# Mutating a nanobody against a phosphate-binding protein

The surface covered by this nanobody combined a helical patch, rich in hydrophobic side chains, with neighboring loops that offered backbone groups for hydrogen bonding. It belonged to the phosphate ABC transporter substrate-binding protein of Rhodoferax sp.

Target sequence: MTCMSRICIGLLTSLLALGSGHADVFVIASSDAPLQMVDIKDVQSLYMGRRRALKVGGQVQATDLPRNHPLRELFYTQLTGMSVAQVNSYWARLLFSGQSTPPITMADESNMAAYLKRTPSALGYASGPPAPSSGLKVVMVLKSASDATQGNAP

Starting nanobody (VHH, 119 residues): QVQLQESGGGLVQAGGSLRLSCAASGSISSLLLIGWYRQAPGKLRELVAAILSFAPDEYADSVKGRFTISRDNAKNTVYLQMNSLKAEDTAVYYCNAKAGYRGRLYDYWGQGTQVTVSS

All structures and binding effects here were computed rather than measured, and may be mistaken. Numbering is sequential along each chain, not by an antibody scheme, and residues belong to the binder unless marked as the target's.

At the start, Leu33, Leu47, Ala50 and Glu58 surrounded target Phe96, while Leu32, Leu33, Phe54, Lys98 and Leu105 lay against target Leu95. The backbones of Ala55 and Gly103 hydrogen-bonded to target Arg67 and Arg52, respectively. Each round mutated the running best, initially this design.

## Round 1: L33I, G100N, R102G, L105F

In this variant, predicted binding was weaker than in the starting design, which was retained. Leu33 and Leu105 had both touched target Leu95, so reshaping them may have spoiled the fit. The variant could not be placed reliably, however, and no single mutation could be blamed.

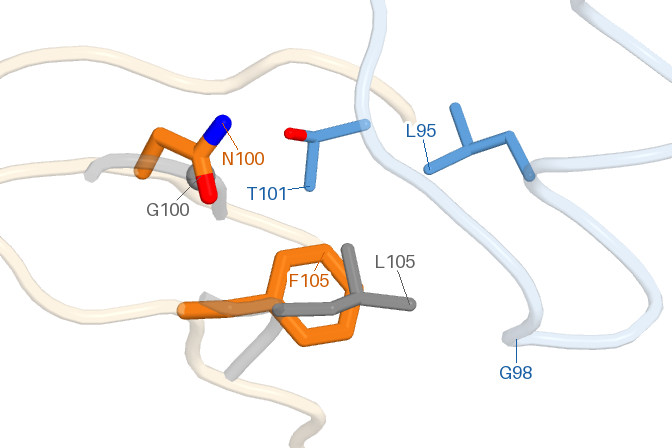
L105F and G100N overlaid on the earlier pose near target Leu95, Gly98 and Thr101, with old side chains gray, new ones orange and target residues blue. Dashes in these pictures mark polar contacts in a single prediction; the description keeps to bonds found in a majority of the models.

## Round 2: L33I, L52D, G103I, L105I

With these mutations swapped in, the nanobody ended up a weaker predicted binder, and they were dropped. Its position on the target was uncertain. Leu52 had grazed target Leu95 and Phe96, where an aspartate might be costly to bury, although the isoleucines could also have contributed.

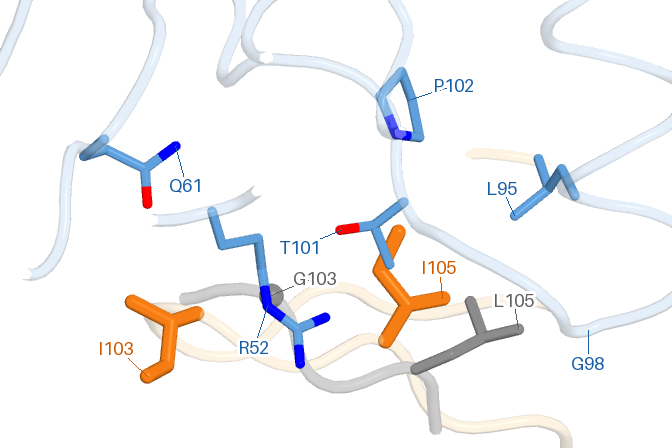
G103I and L105I overlaid on the earlier pose near target Arg52, Leu95 and Thr101.

## Round 3: L32Q

With L32Q, predicted affinity rose. In CDR1, leucine had rested against target Leu95 and Pro102. Glutamine kept the proline contact and hydrogen-bonded to the backbone of target Pro102 and Pro103, probably satisfying polar groups that leucine could not. Elsewhere, the backbones of Phe54 and Arg102 gained hydrogen bonds to target Asn88 and Gln61, respectively, while Leu105 left target Leu95. L32Q was carried forward.

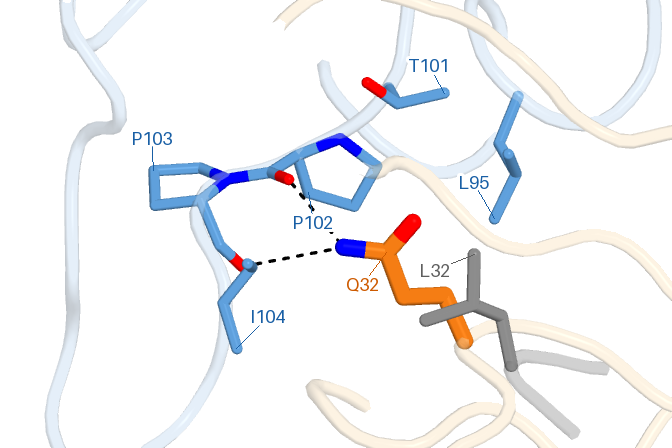
L32Q beside target Leu95, Pro102 and Pro103.

## Round 4: L33R, S53F, G100S, G103A

This variant was predicted to bind far worse and was discarded. No dependable pose emerged. One plausible cause was the charged arginine replacing Leu33 against the nonpolar target Leu95 and Phe96, but its effect was not isolated.

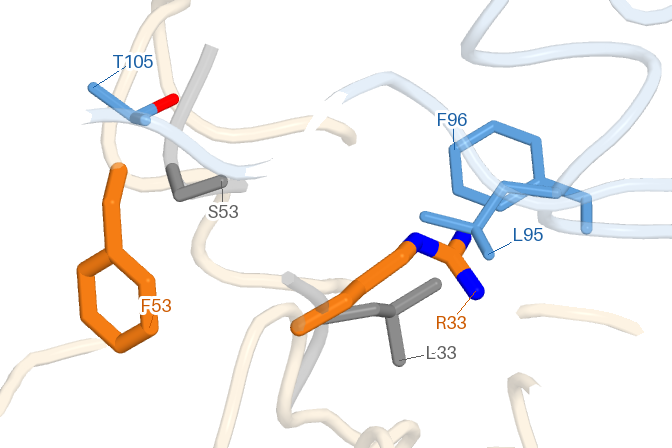
L33R and S53F overlaid on the earlier pose near target Leu95, Phe96 and Thr105.

## Round 5: S30N, Y101K, G103L

When these mutations were made, predicted binding went down sharply, and the running best stood. Ser30 had lacked a steady contact, Tyr101 had brushed target Gln61, and the Gly103 backbone had bonded to target Arg52. With the new pose uncertain, the contacts did not explain the loss.

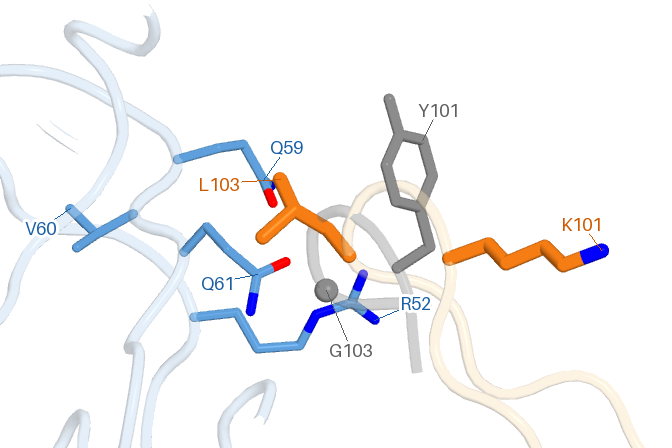
G103L and Y101K near target Arg52, Gln59, Val60 and Gln61.

## Round 6: S30N

Modeled alone, S30N appeared to leave binding about the same. Asparagine reached target Ile104, which serine had not steadily touched, but the added contact brought no evident benefit. The mutation was not kept.

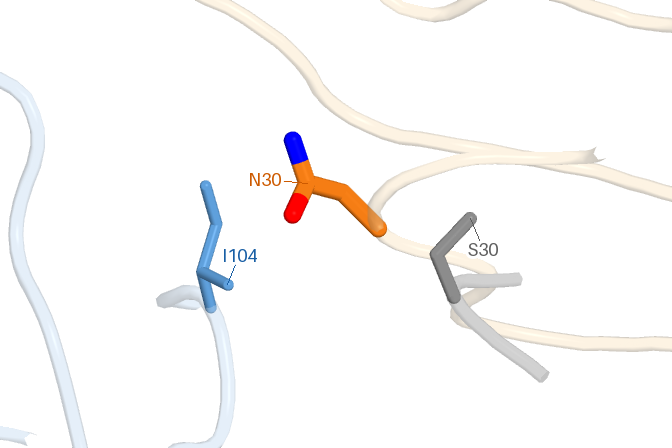
S30N beside target Ile104, with the old binder overlaid on the new pose.

## Round 7: E58K, G100S, G103L

In this variant, predicted binding was stronger than in the running best. Leu103 preserved the backbone hydrogen bond to target Arg52 and laid its side chain against that residue and the target strand from Gln59 to Gln61. Ser100 hydrogen-bonded to target Thr101, which glycine had only skimmed. Lys58 lay against target Phe96, as glutamate had.

Giving these CDR3 positions side chains plausibly outweighed the hydrogen bonds lost from Tyr37 to target Phe96 and from Arg102 to target Gln61. All three mutations were carried forward. G100S and G103L had each appeared in a losing combination, a reminder that a group's outcome need not describe its members.

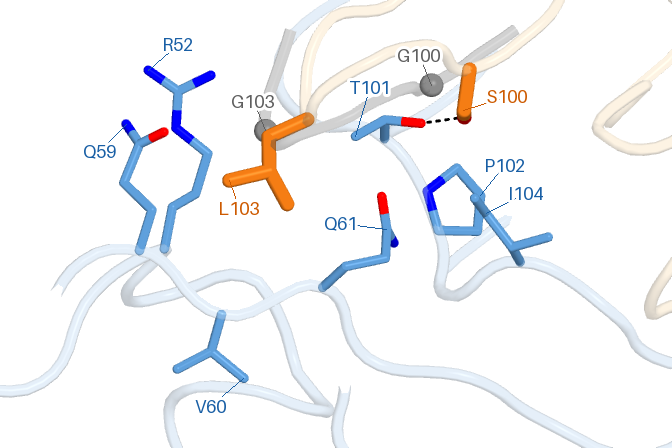
G103L and G100S near target Arg52, Gln59, Val60, Gln61 and Thr101.

## Round 8: A99I

With A99I swapped in, the nanobody ended up a stronger predicted binder, and the mutation was kept. Neither residue made steady contact with the target. The β-branched isoleucine may instead have helped hold CDR3 in shape.

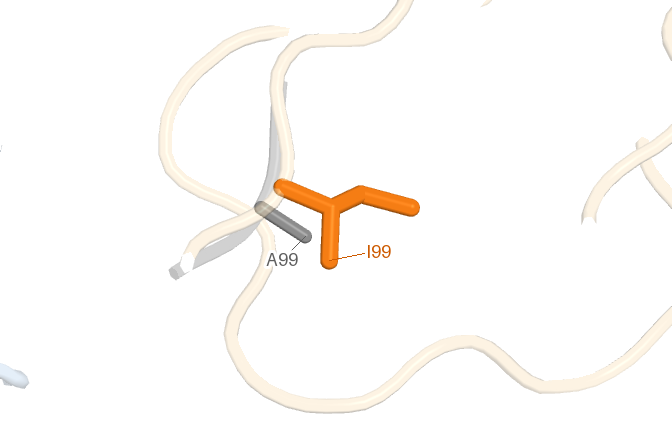
A99I, with no target residue close enough to draw.

## Round 9: S100R

With S100R, predicted affinity fell steeply. Arginine traded serine's hydrogen bond to target Thr101 for bonds to the backbone of target Pro102 and Pro103 and contact with target Ile104. Meanwhile, Gln32 lost its hold on target Pro102, and Leu103 left target Val60. The long side chain apparently competed for a site that Gln32 already served. Ser100 stayed.

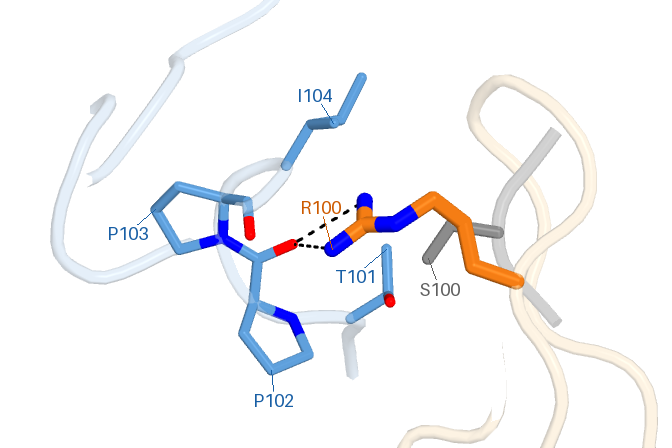
S100R beside target Thr101, Pro102, Pro103 and Ile104.

## Round 10: P56V, D57Y, L103V

This variant bound far worse in the prediction, lacked a reliable pose and was set aside. Pro56 and Asp57 had lightly touched target Arg67. Losing proline may have loosened CDR2, or valine may have been too short to reach the target strand as Leu103 had.

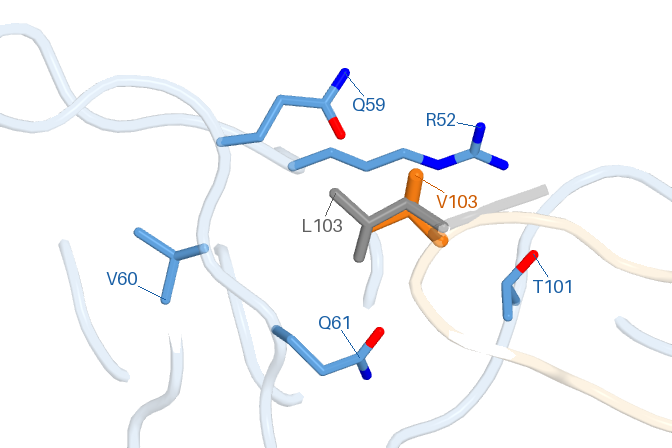
L103V near target Arg52, Gln59, Val60 and Gln61.

## Round 11: L33Y, R104Y, L105K

Making these mutations sent predicted binding far down, so none was kept. The binder could not be positioned with confidence. Both leucines had touched target Leu95, where a bulky tyrosine or a charged lysine might fit poorly; Arg104 had only grazed target Thr101.

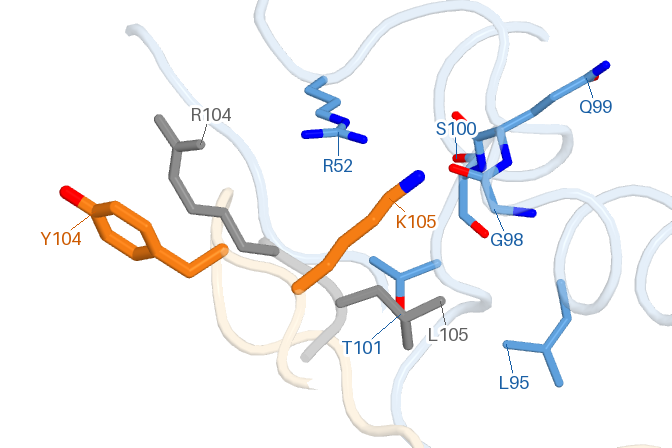
L105K and R104Y overlaid on the earlier pose near target Arg52, Leu95 and Thr101.

## Round 12: L103S, R104S, L105S

Modeled together, these serines appeared to impair binding severely and were rejected. No trustworthy pose was found. Small polar side chains probably could not replace the packing of Leu103 along the target strand or of Leu105 against target Leu95 and Thr101.

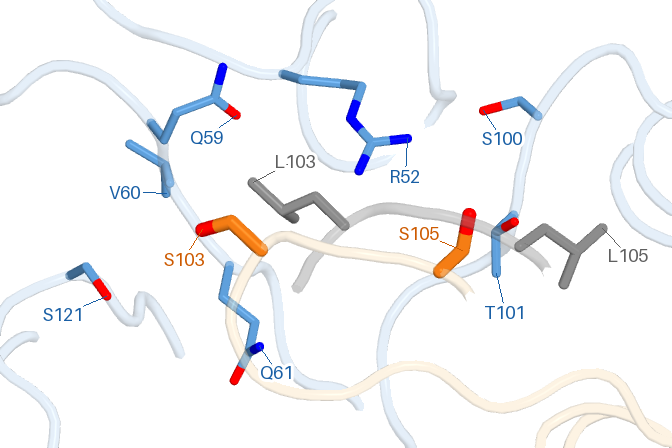
L103S and L105S near target Arg52, Gln59, Gln61 and Thr101.

## Round 13: S30N

In the S30N variant, predicted binding was about as strong as in the running best. Ser30 had touched target Ile104 since round 7, and asparagine merely preserved that contact. Serine was retained.

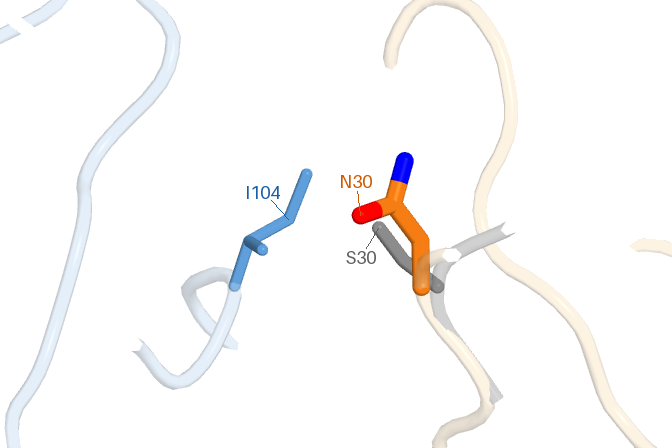
S30N beside target Ile104.

## Round 14: S30D, F54N, S100D

With these swapped in, the nanobody ended up a far weaker predicted binder, with no settled pose, and the running best stood. Phe54 had nestled among target Asn88, Trp91, Ala92, Leu95 and Pro102, a largely nonpolar surface that asparagine would likely cover poorly. The aspartates may also have brought unpaired charge near target Ile104 and Thr101.

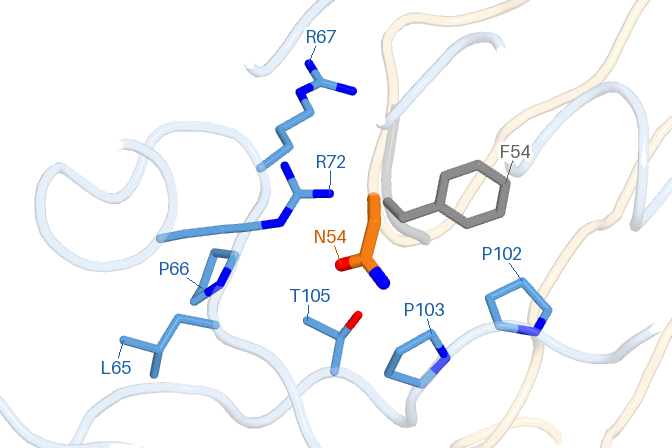
F54N overlaid on the earlier pose near target Arg67, Arg72 and Pro102.

## Round 15: Y106E

With Y106E, predicted affinity fell sharply, and tyrosine stayed. Neither residue steadily touched the target, so the contacts offered no explanation. The aromatic ring may have supported CDR3 from within the nanobody.

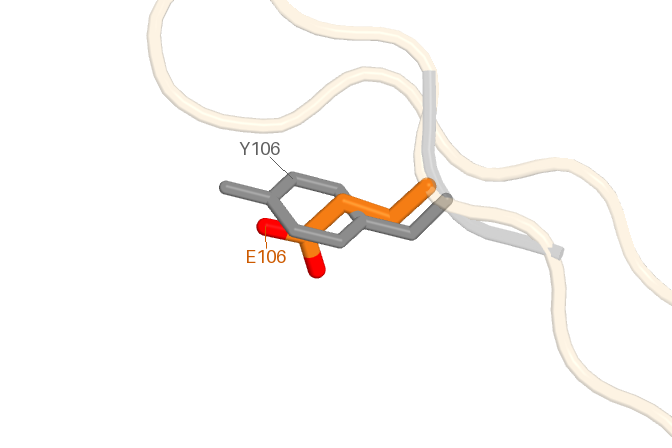
Y106E, with no target residue near enough to show.

## Round 16: Y101K

The Y101K variant was predicted to bind worse and was not adopted. Again, neither side chain had a persistent partner on the target, leaving the cause unclear.

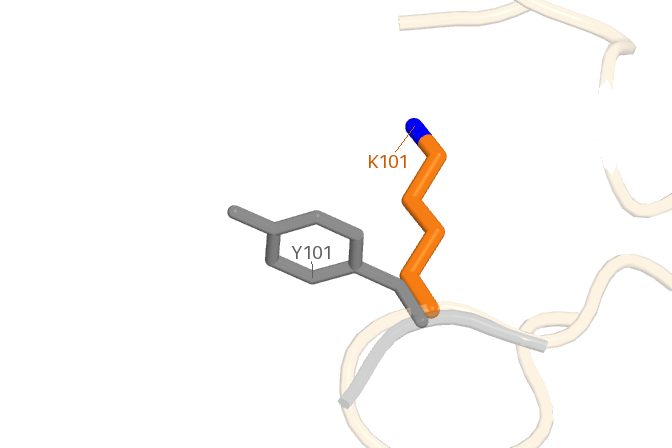
Y101K, with no target residue within drawing range.

## Round 17: S30N, L33G, Y101K, R102N

When these mutations were made, predicted binding went up, and all four were kept. Gly33 gave up leucine's contacts with target Leu95 and Phe96, while Ala50 and Lys98 gained contact with that phenylalanine. Ala55 lost its backbone hydrogen bond to target Arg67. Asn30 touched target Ile104 as serine had, and positions 101 and 102 still lacked steady contacts.

Removing the leucine may have let its neighbors settle around target Phe96. Alone, S30N had been neutral and Y101K unfavorable, which pointed toward L33G, R102N or a combined effect without distinguishing them.

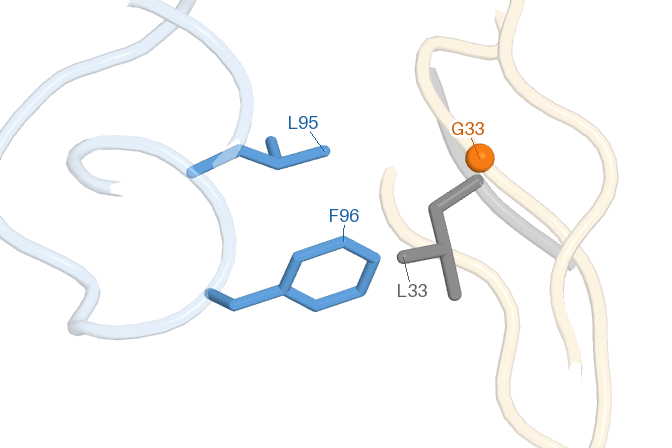
L33G beside target Leu95 and Phe96.

## The design with S30N, L32Q, L33G, E58K, A99I, G100S, Y101K, R102N and G103L

Round 17 gave the best design overall, with a confidently modeled interface and far better predicted binding than the start.

Final sequence: QVQLQESGGGLVQAGGSLRLSCAASGSISNLQGIGWYRQAPGKLRELVAAILSFAPDKYADSVKGRFTISRDNAKNTVYLQMNSLKAEDTAVYYCNAKISKNLRLYDYWGQGTQVTVSS

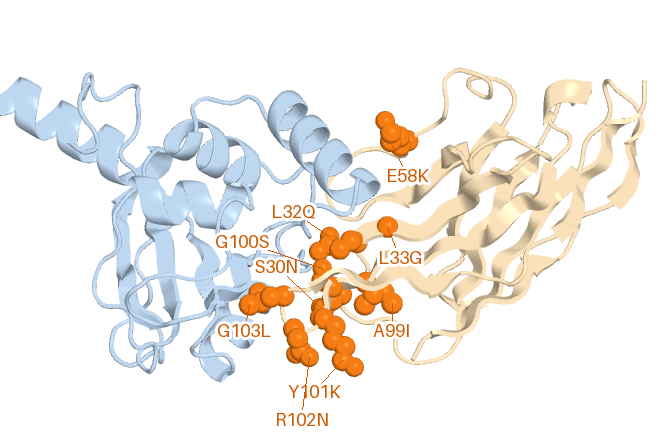
The whole final complex, with the target pale blue, the binder pale orange and side chains that differ from the start as orange spheres.

## What this target wants from a binder

The predictions favored close packing around target Leu95 and Phe96. This came from aromatic Phe54, aliphatic Leu47, Ala50, Leu52 and Leu105, and probably the hydrocarbon stems of Lys58 and Lys98. Position 33 could be as small as glycine, whereas isoleucine, arginine and tyrosine appeared there only in losing combinations.

Along the target loop from Thr101 to Pro103, the predictions favored neutral hydrogen-bonding side chains: glutamine at binder position 32 and a small serine at 100. At binder position 103 they favored leucine, which covered the target strand while its backbone bonded to target Arg52. Away from direct contact, Ile99 and Tyr106 were preferred.

The predictions argued against arginine at binder position 100 and glutamate at 106. Less directly, because the mutations came in groups, they also argued against shortening Leu103 or putting polar or charged residues in place of Leu52, Phe54 or Leu105.